The target was a secretion system C-terminal sorting domain-containing protein from the Bacteroidota/Chlorobiota group, possibly represented here by a single domain. Its site lay along strands and the adjoining loops, and the binder was a nanobody of 118 residues.

Target sequence: MISSKHRNNQPEIPEKFSLKQNYPNPFNPITLIQFDIPKSGMVKLYIFDVTGRMIDVLVNEELSVGTYEYSFNAGELPSGVYFYKLESDGQKITKKMVLNK

Starting nanobody: EVQLVESGGGLVQAGGSLRLSCAASGSIFNLDLRRWYRQAPGKQRELVASITDGGYTKYVDSVKGRFTISRDNAENTLYLQMNSLKPEDTAVYYCWDLLYGPNTRDYWGQGTQVTVSS

Computed backbone of the complex, before any changes:
Amino acid sequence: MISSKHRNNQPEIPEKFSLKQNYPNPFNPITLIQFDIPKSGMVKLYIFDVTGRMIDVLVNEELSVGTYEYSFNAGELPSGVYFYKLESDGQKITKKMVLNK
Amino acid sequence: EVQLVESGGGLVQAGGSLRLSCAASGSIFNLDLRRWYRQAPGKQRELVASITDGGYTKYVDSVKGRFTISRDNAENTLYLQMNSLKPEDTAVYYCWDLLYGPNTRDYWGQGTQVTVSS
Repeated sequence: MISSKHRNNQPEIPEKFSLKQNYPNPFNPITLIQFDIPKSGMVKLYIFDVTGRMIDVLVNEELSVGTYEYSFNAGELPSGVYFYKLESDGQKITKKMVLNK
Repeated sequence: EVQLVESGGGLVQAGGSLRLSCAASGSIFNLDLRRWYRQAPGKQRELVASITDGGYTKYVDSVKGRFTISRDNAENTLYLQMNSLKPEDTAVYYCWDLLYGPNTRDYWGQGTQVTVSS
């Protein structure tokens, strides 16, 4: 089962486009990915495996300014290294996460 | 430009089966992530199933064990096998494809109606 959720319940405006390290890490099978969007616009959050193949898209929508948290459920994916990539306003950040079943 | 055309919808009795197809055409041979969505009357569109280029699948809980997503990359076709259909599965079903690259794009089909009678 894939589960995701998002929040924009903070009155503060983030200063920078940022992507936090997932928590927990290593994870099994669910982890949380937090990020800041300082400018409203199209936001994309992708999951890739080590070969660069796309595993999932957690976010592909317009988001307002704010701080967001989405869950990723790896489900039946094998243990290993995965990458998550945040894209918005021409900016991109990629981080690594470790699935340890 | 990718164009997506769904087919295989129709009227079926509860407990029956249908197989939906989504043919992808255009200048693109491989699509990275492919999904089925559905929209029942008066409801928001919801994800039903997704499949990666590598074959990993995910499903919404309400269809697990009954629906199977698959793809035929040689024919650029996405399938949804729907077994043990229930009246609550009545909806317009849409295919969705993502092409990841320097200019990432997503694409939607126009939808196919599935109606499950009690």

Residues are numbered sequentially along each chain, without an antibody numbering scheme. All structures and binding effects described here were computed, and none was measured experimentally.

At the start, the nanobody's Leu33, Leu98 and Tyr100 gathered around target Met54, while its Arg35 and Lys58 formed salt bridges with target Asp56. Each design was compared with the parent sequence, the best found up to that point.

## Design 1: Y56V

With Y56V in CDR2, the nanobody was predicted to bind much worse, and the starting sequence remained the parent. Tyr56 had rested against target Leu77 and Pro78. Valine may be too short to reach that loop, although no reliable complex emerged to show this.

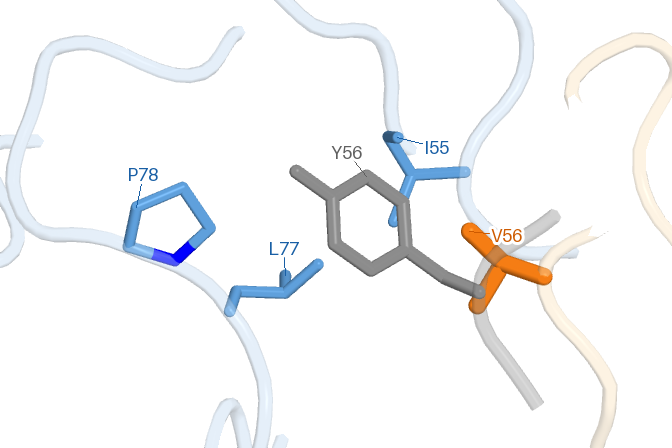
Y56V beside target Ile55, Leu77 and Pro78, with the old side chain gray, the new one orange and target residues blue. In every panel, a dashed line is a polar contact in that particular model; a bond that most other predictions lack is treated as absent in the text.

## Design 2: D53Y and L98F

Together, D53Y and L98F were expected to help greatly, and both entered the parent sequence. In CDR2, Asp53 had only grazed the target's Arg53, whereas tyrosine lay against it. In CDR3, phenylalanine kept leucine's contacts with target Tyr46 and Met54 and added Val57. Both rings plausibly buried more surface, but their contributions could not be separated.

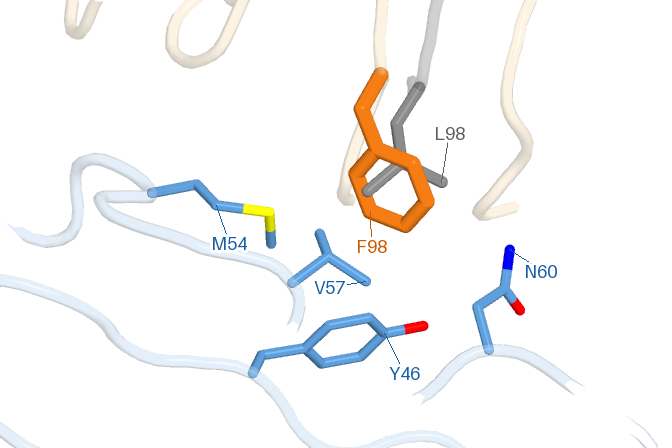
L98F with target Tyr46, Met54, Val57 and Asn60.

## Design 3: L31N

The CDR1 mutation L31N was predicted to improve binding and was carried forward. Leucine had made no lasting contact. Asparagine hydrogen-bonded to the backbone of target Gly52 and Met54 and leaned on target Arg53, suggesting that a small amide suited this loop's exposed peptide groups. The binder's Phe98 also gained target Lys44 and Asn60.

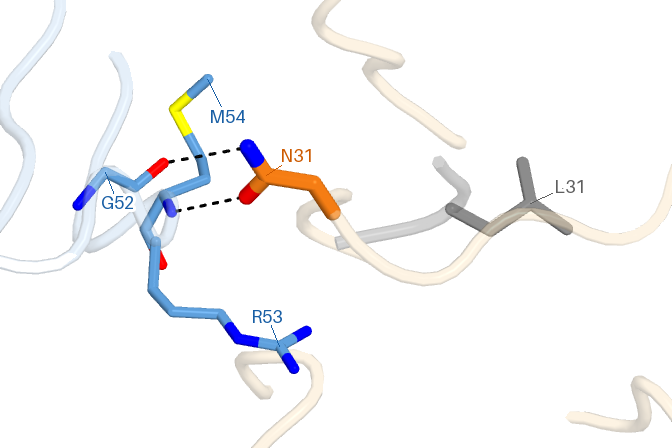
L31N near target Gly52, Arg53 and Met54, with the old binder laid onto the new pose.

## Design 4: D106Q

D106Q, in CDR3, was expected to hurt and was set aside. Aspartate had hydrogen-bonded to target Asn60, which the longer, neutral glutamine merely brushed. Losing that bond probably contributed, as may the binder's Phe98 parting from target Lys44.

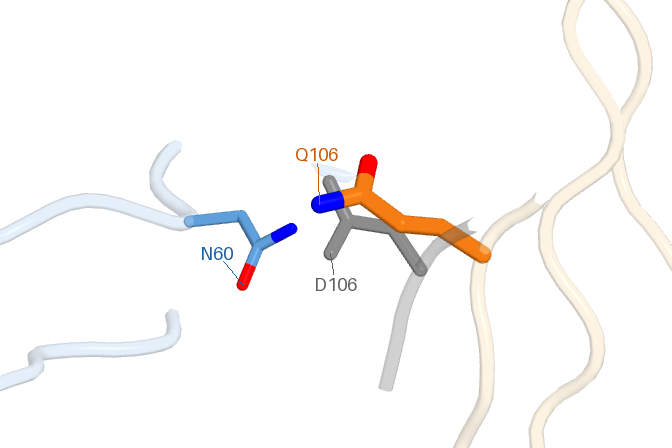
D106Q next to target Asn60.

## Design 5: N30Q and N31L

The design with N30Q and N31L was predicted to bind worse, leaving the parent unchanged. The backbone of the binder's Asn30 had hydrogen-bonded to target Arg53, and Asn31 had held the same loop. Neither replacement kept a stable contact. The return to leucine agreed with design 3, though N30Q may have shared the cost.

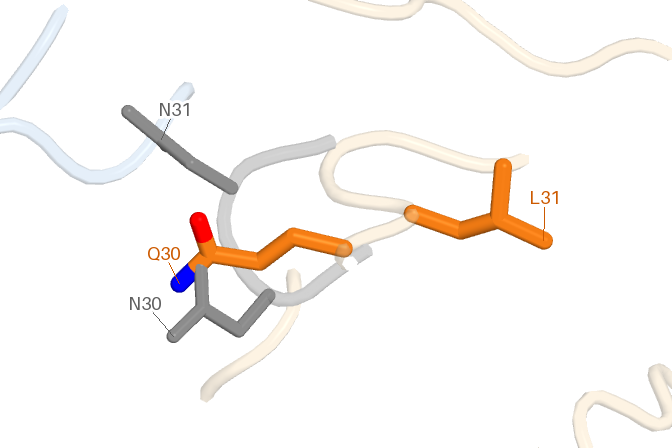
N31L and N30Q, with the old binder laid onto the new pose and no target residue close enough to draw.

## Design 6: D32I and Y100S

Combining D32I with Y100S was expected to hurt badly, and neither was kept. Binder position 32 only skimmed target Met54 with either side chain. Tyr100 had covered target Tyr46 and Met54, contacts that the small serine largely gave up. The binder's Asn31 also lost its hold, so the damage could have come from either loop.

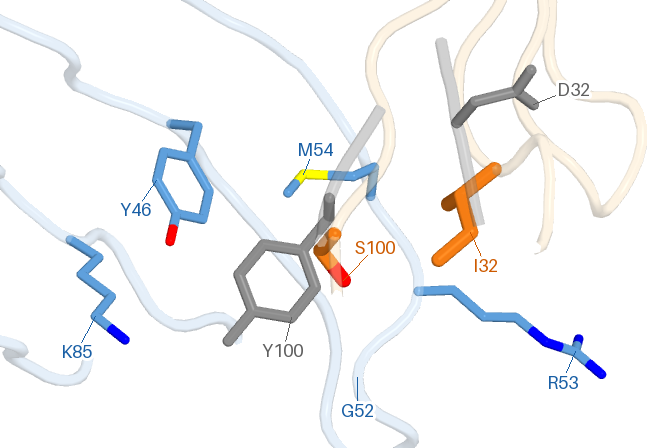
Y100S and D32I with target Tyr46, Gly52, Arg53, Met54 and Lys85.

## Design 7: F98Y

Worse binding was predicted for F98Y, so phenylalanine stayed. Tyrosine retained target Met54 and Val57 but lost Lys44, Tyr46 and Asn60, perhaps because accommodating its hydroxyl displaced the ring. In CDR1, Asp32 took over from Asn31 at the target loop and formed a salt bridge with target Arg53, evidently without making up the loss.

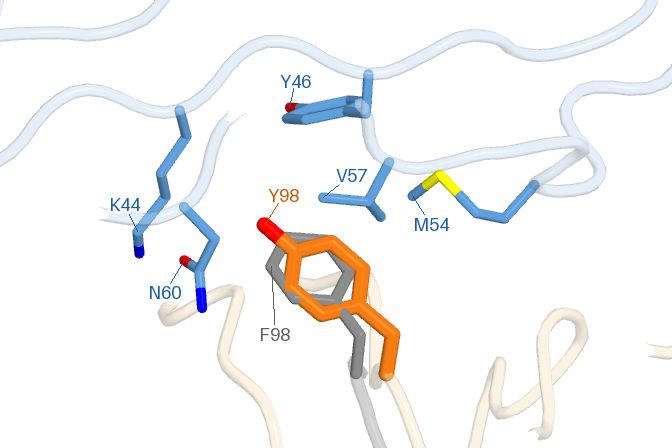
F98Y among target Lys44, Tyr46, Met54, Val57 and Asn60.

## Design 8: L99I

The nanobody carrying L99I was predicted to bind better and became the parent sequence. Neither residue touched the target consistently, and neighbouring Tyr100 lost its contact with target Met54, so the contacts did not explain the gain. Isoleucine's branching near the backbone might have steadied CDR3.

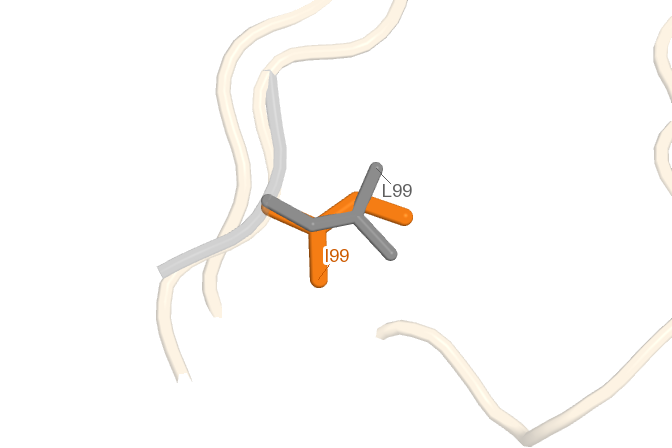
L99I, with no target residue close enough to draw.

## Design 9: R35F

R35F was expected to hurt severely and was dropped. The binder's Arg35 had paired with target Asp56 and hydrogen-bonded to the backbone of target Val57. Phenylalanine can do neither, which may be why the variant could not be placed reliably on the target.

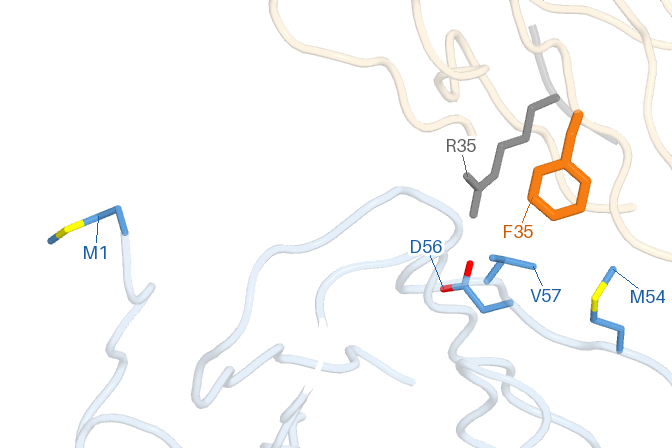
R35F with target Met1, Met54, Asp56 and Val57.

## Design 10: L33P

For L33P, the prediction was much worse binding, and leucine was retained. Leu33 had lain across target Asp56 and Val57, while proline sat against Met54 and Ile55 instead. The binder's Asn31 also lost its hydrogen bonds to the target backbone, suggesting that proline's constrained ring had reshaped CDR1.

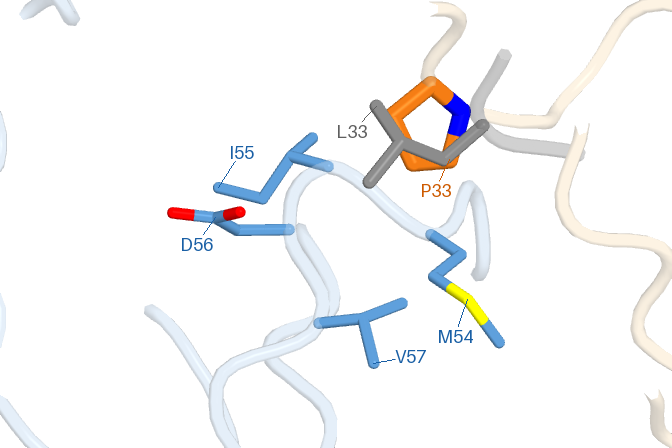
L33P alongside target Met54, Ile55, Asp56 and Val57.

## Design 11: N31G

N31G was predicted to bind far worse and went no further. With no side chain, glycine forfeited the contacts with target Gly52, Arg53 and Met54, and the binder's Tyr56 lost its bonds to the backbone of target Ala74 and Glu76. Since leucine had also fared worse here, the amide itself seemed to matter, with glycine's flexibility a possible further cost.

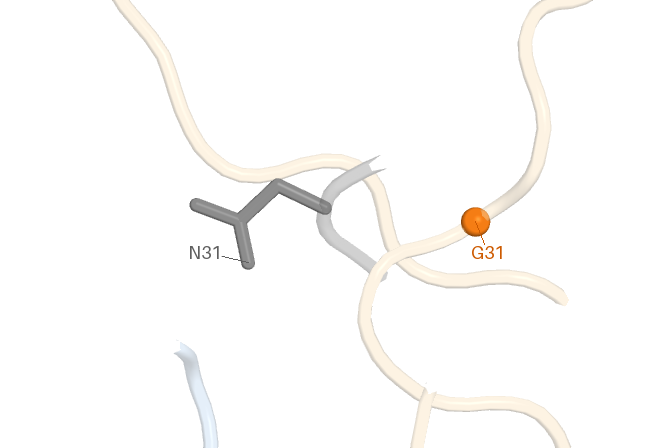
N31G, with the old binder laid onto the new pose and no target residue close enough to draw.

## Design 12: S50R

In CDR2, S50R was expected to hurt, and the parent stood. Serine had made no regular contact, whereas arginine formed salt bridges with target Asp56 and Glu76. However, the binder's Tyr56 lost its hydrogen bonds to the target backbone. The bulky newcomer may have disturbed that fit, and it added positive charge where Arg35 and Lys58 of the binder already served target Asp56.

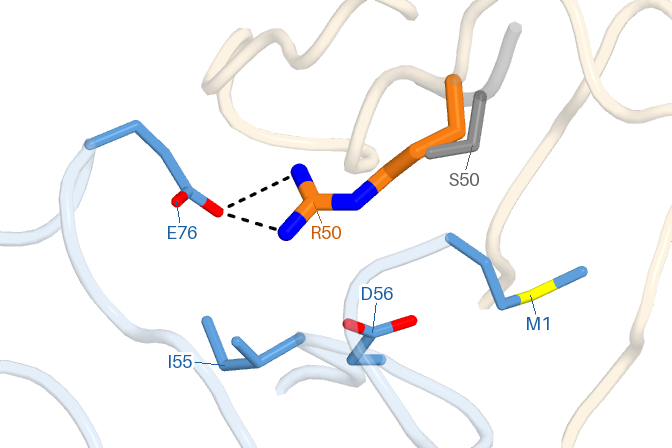
S50R with target Met1, Ile55, Asp56 and Glu76.

## Design 13: N31F and F98R

The pair N31F and F98R was predicted to bind much worse and was discarded. No trustworthy complex was obtained. Phenylalanine could not supply Asn31's hydrogen bonds, and arginine would bring a charge to the largely nonpolar patch that Phe98 had covered, near target Lys44. Either change might have been enough.

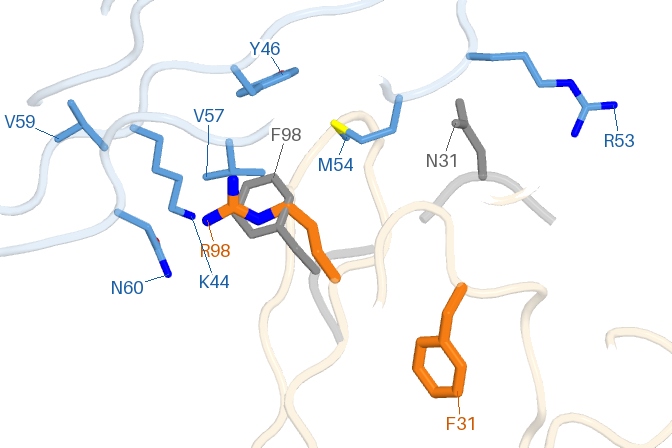
F98R and N31F laid onto the earlier design's pose, with target Lys44, Tyr46, Arg53, Met54, Val57 and Asn60.

## Design 14: Y59W and D106E

Y59W with D106E was expected to hurt considerably, and neither was adopted. Binder position 59 had no persistent target contact before or after, and glutamate preserved the hydrogen bond to target Asn60. Elsewhere, the binder's Trp96 lost target Val57, and its Phe98 and Thr104 lost target Lys44. CDR3 may have shifted, but the contacts did not reveal which mutation was responsible.

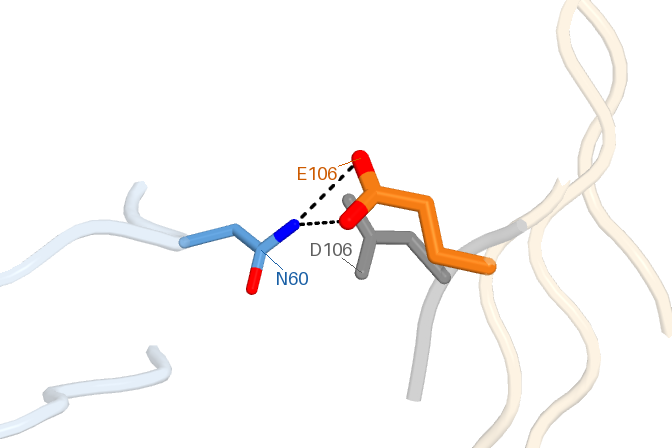
D106E next to target Asn60.

## Design 15: Y53Q and F98L

With Y53Q and F98L, binding was predicted to be worse, so both aromatic residues remained. Glutamine scarcely met target Arg53, where tyrosine had rested. Leucine kept target Tyr46, Met54 and Val57 but fell short of Lys44 and Asn60. As in design 2, the rings were favored together, without either being tested alone.

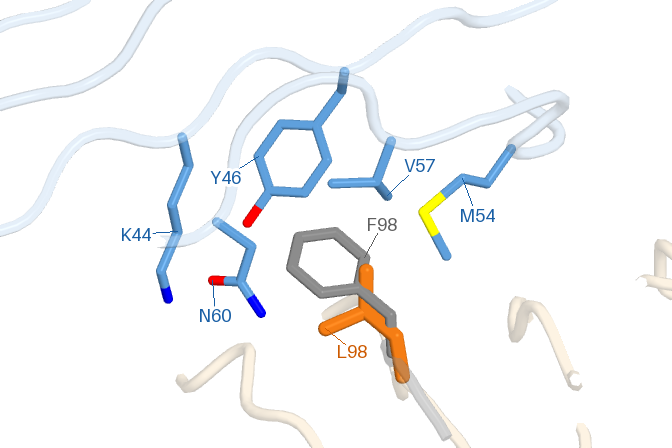
F98L among target Lys44, Tyr46, Met54, Val57 and Asn60.

## Design 16: R35W and F98Y

R35W and F98Y together were predicted to bind far worse and were not retained. The binding arrangement was too uncertain to interpret. F98Y had already been unfavorable alone, and tryptophan, like phenylalanine at binder position 35, could not replace arginine's salt bridge to target Asp56, a likely additional penalty.

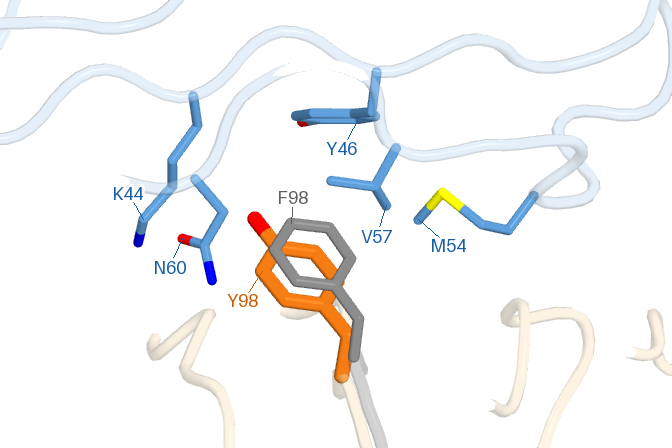
F98Y laid onto the earlier design's pose, with target Lys44, Tyr46, Met54, Val57 and Asn60.

## The final design

The best overall was design 8, which carried L31N, D53Y, L98F and L99I. It was predicted to bind far better than the starting nanobody, with a confidently modelled interface.

Final sequence: EVQLVESGGGLVQAGGSLRLSCAASGSIFNNDLRRWYRQAPGKQRELVASITYGGYTKYVDSVKGRFTISRDNAENTLYLQMNSLKPEDTAVYYCWDFIYGPNTRDYWGQGTQVTVSS

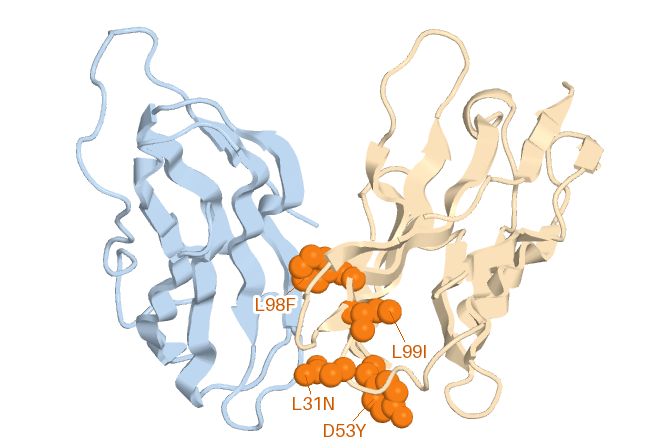
The whole final complex, with the target pale blue, the binder pale orange and side chains that differ from the start as orange spheres.

The predictions favored a binder that combined specific polar contacts with well-fitted rings. In CDR1, this meant Asn31 for the backbone of target Gly52 and Met54, Leu33 over target Asp56 and Val57, and Arg35 to pair with target Asp56. In CDR2, it meant Tyr56 along the target loop from Ala74 to Leu77. The binder's Lys58 also paired with target Asp56 but was never varied.

In CDR3, the predictions favored Phe98 across the patch around target Tyr46, Met54 and Val57, Asp106 facing target Asn60, and isoleucine at 99 for reasons that remained unclear. Support for the binder's Tyr53 against target Arg53, and its Tyr100 against target Tyr46, came only from paired mutations.

The changes to avoid, by these predictions, were aromatic residues at binder position 35, loss of the amide at 31, proline at 33, valine at 56, a ring hydroxyl at 98 and glutamine at 106. Even new salt bridges, as with arginine at 50, were disfavored when they came at the expense of existing contacts.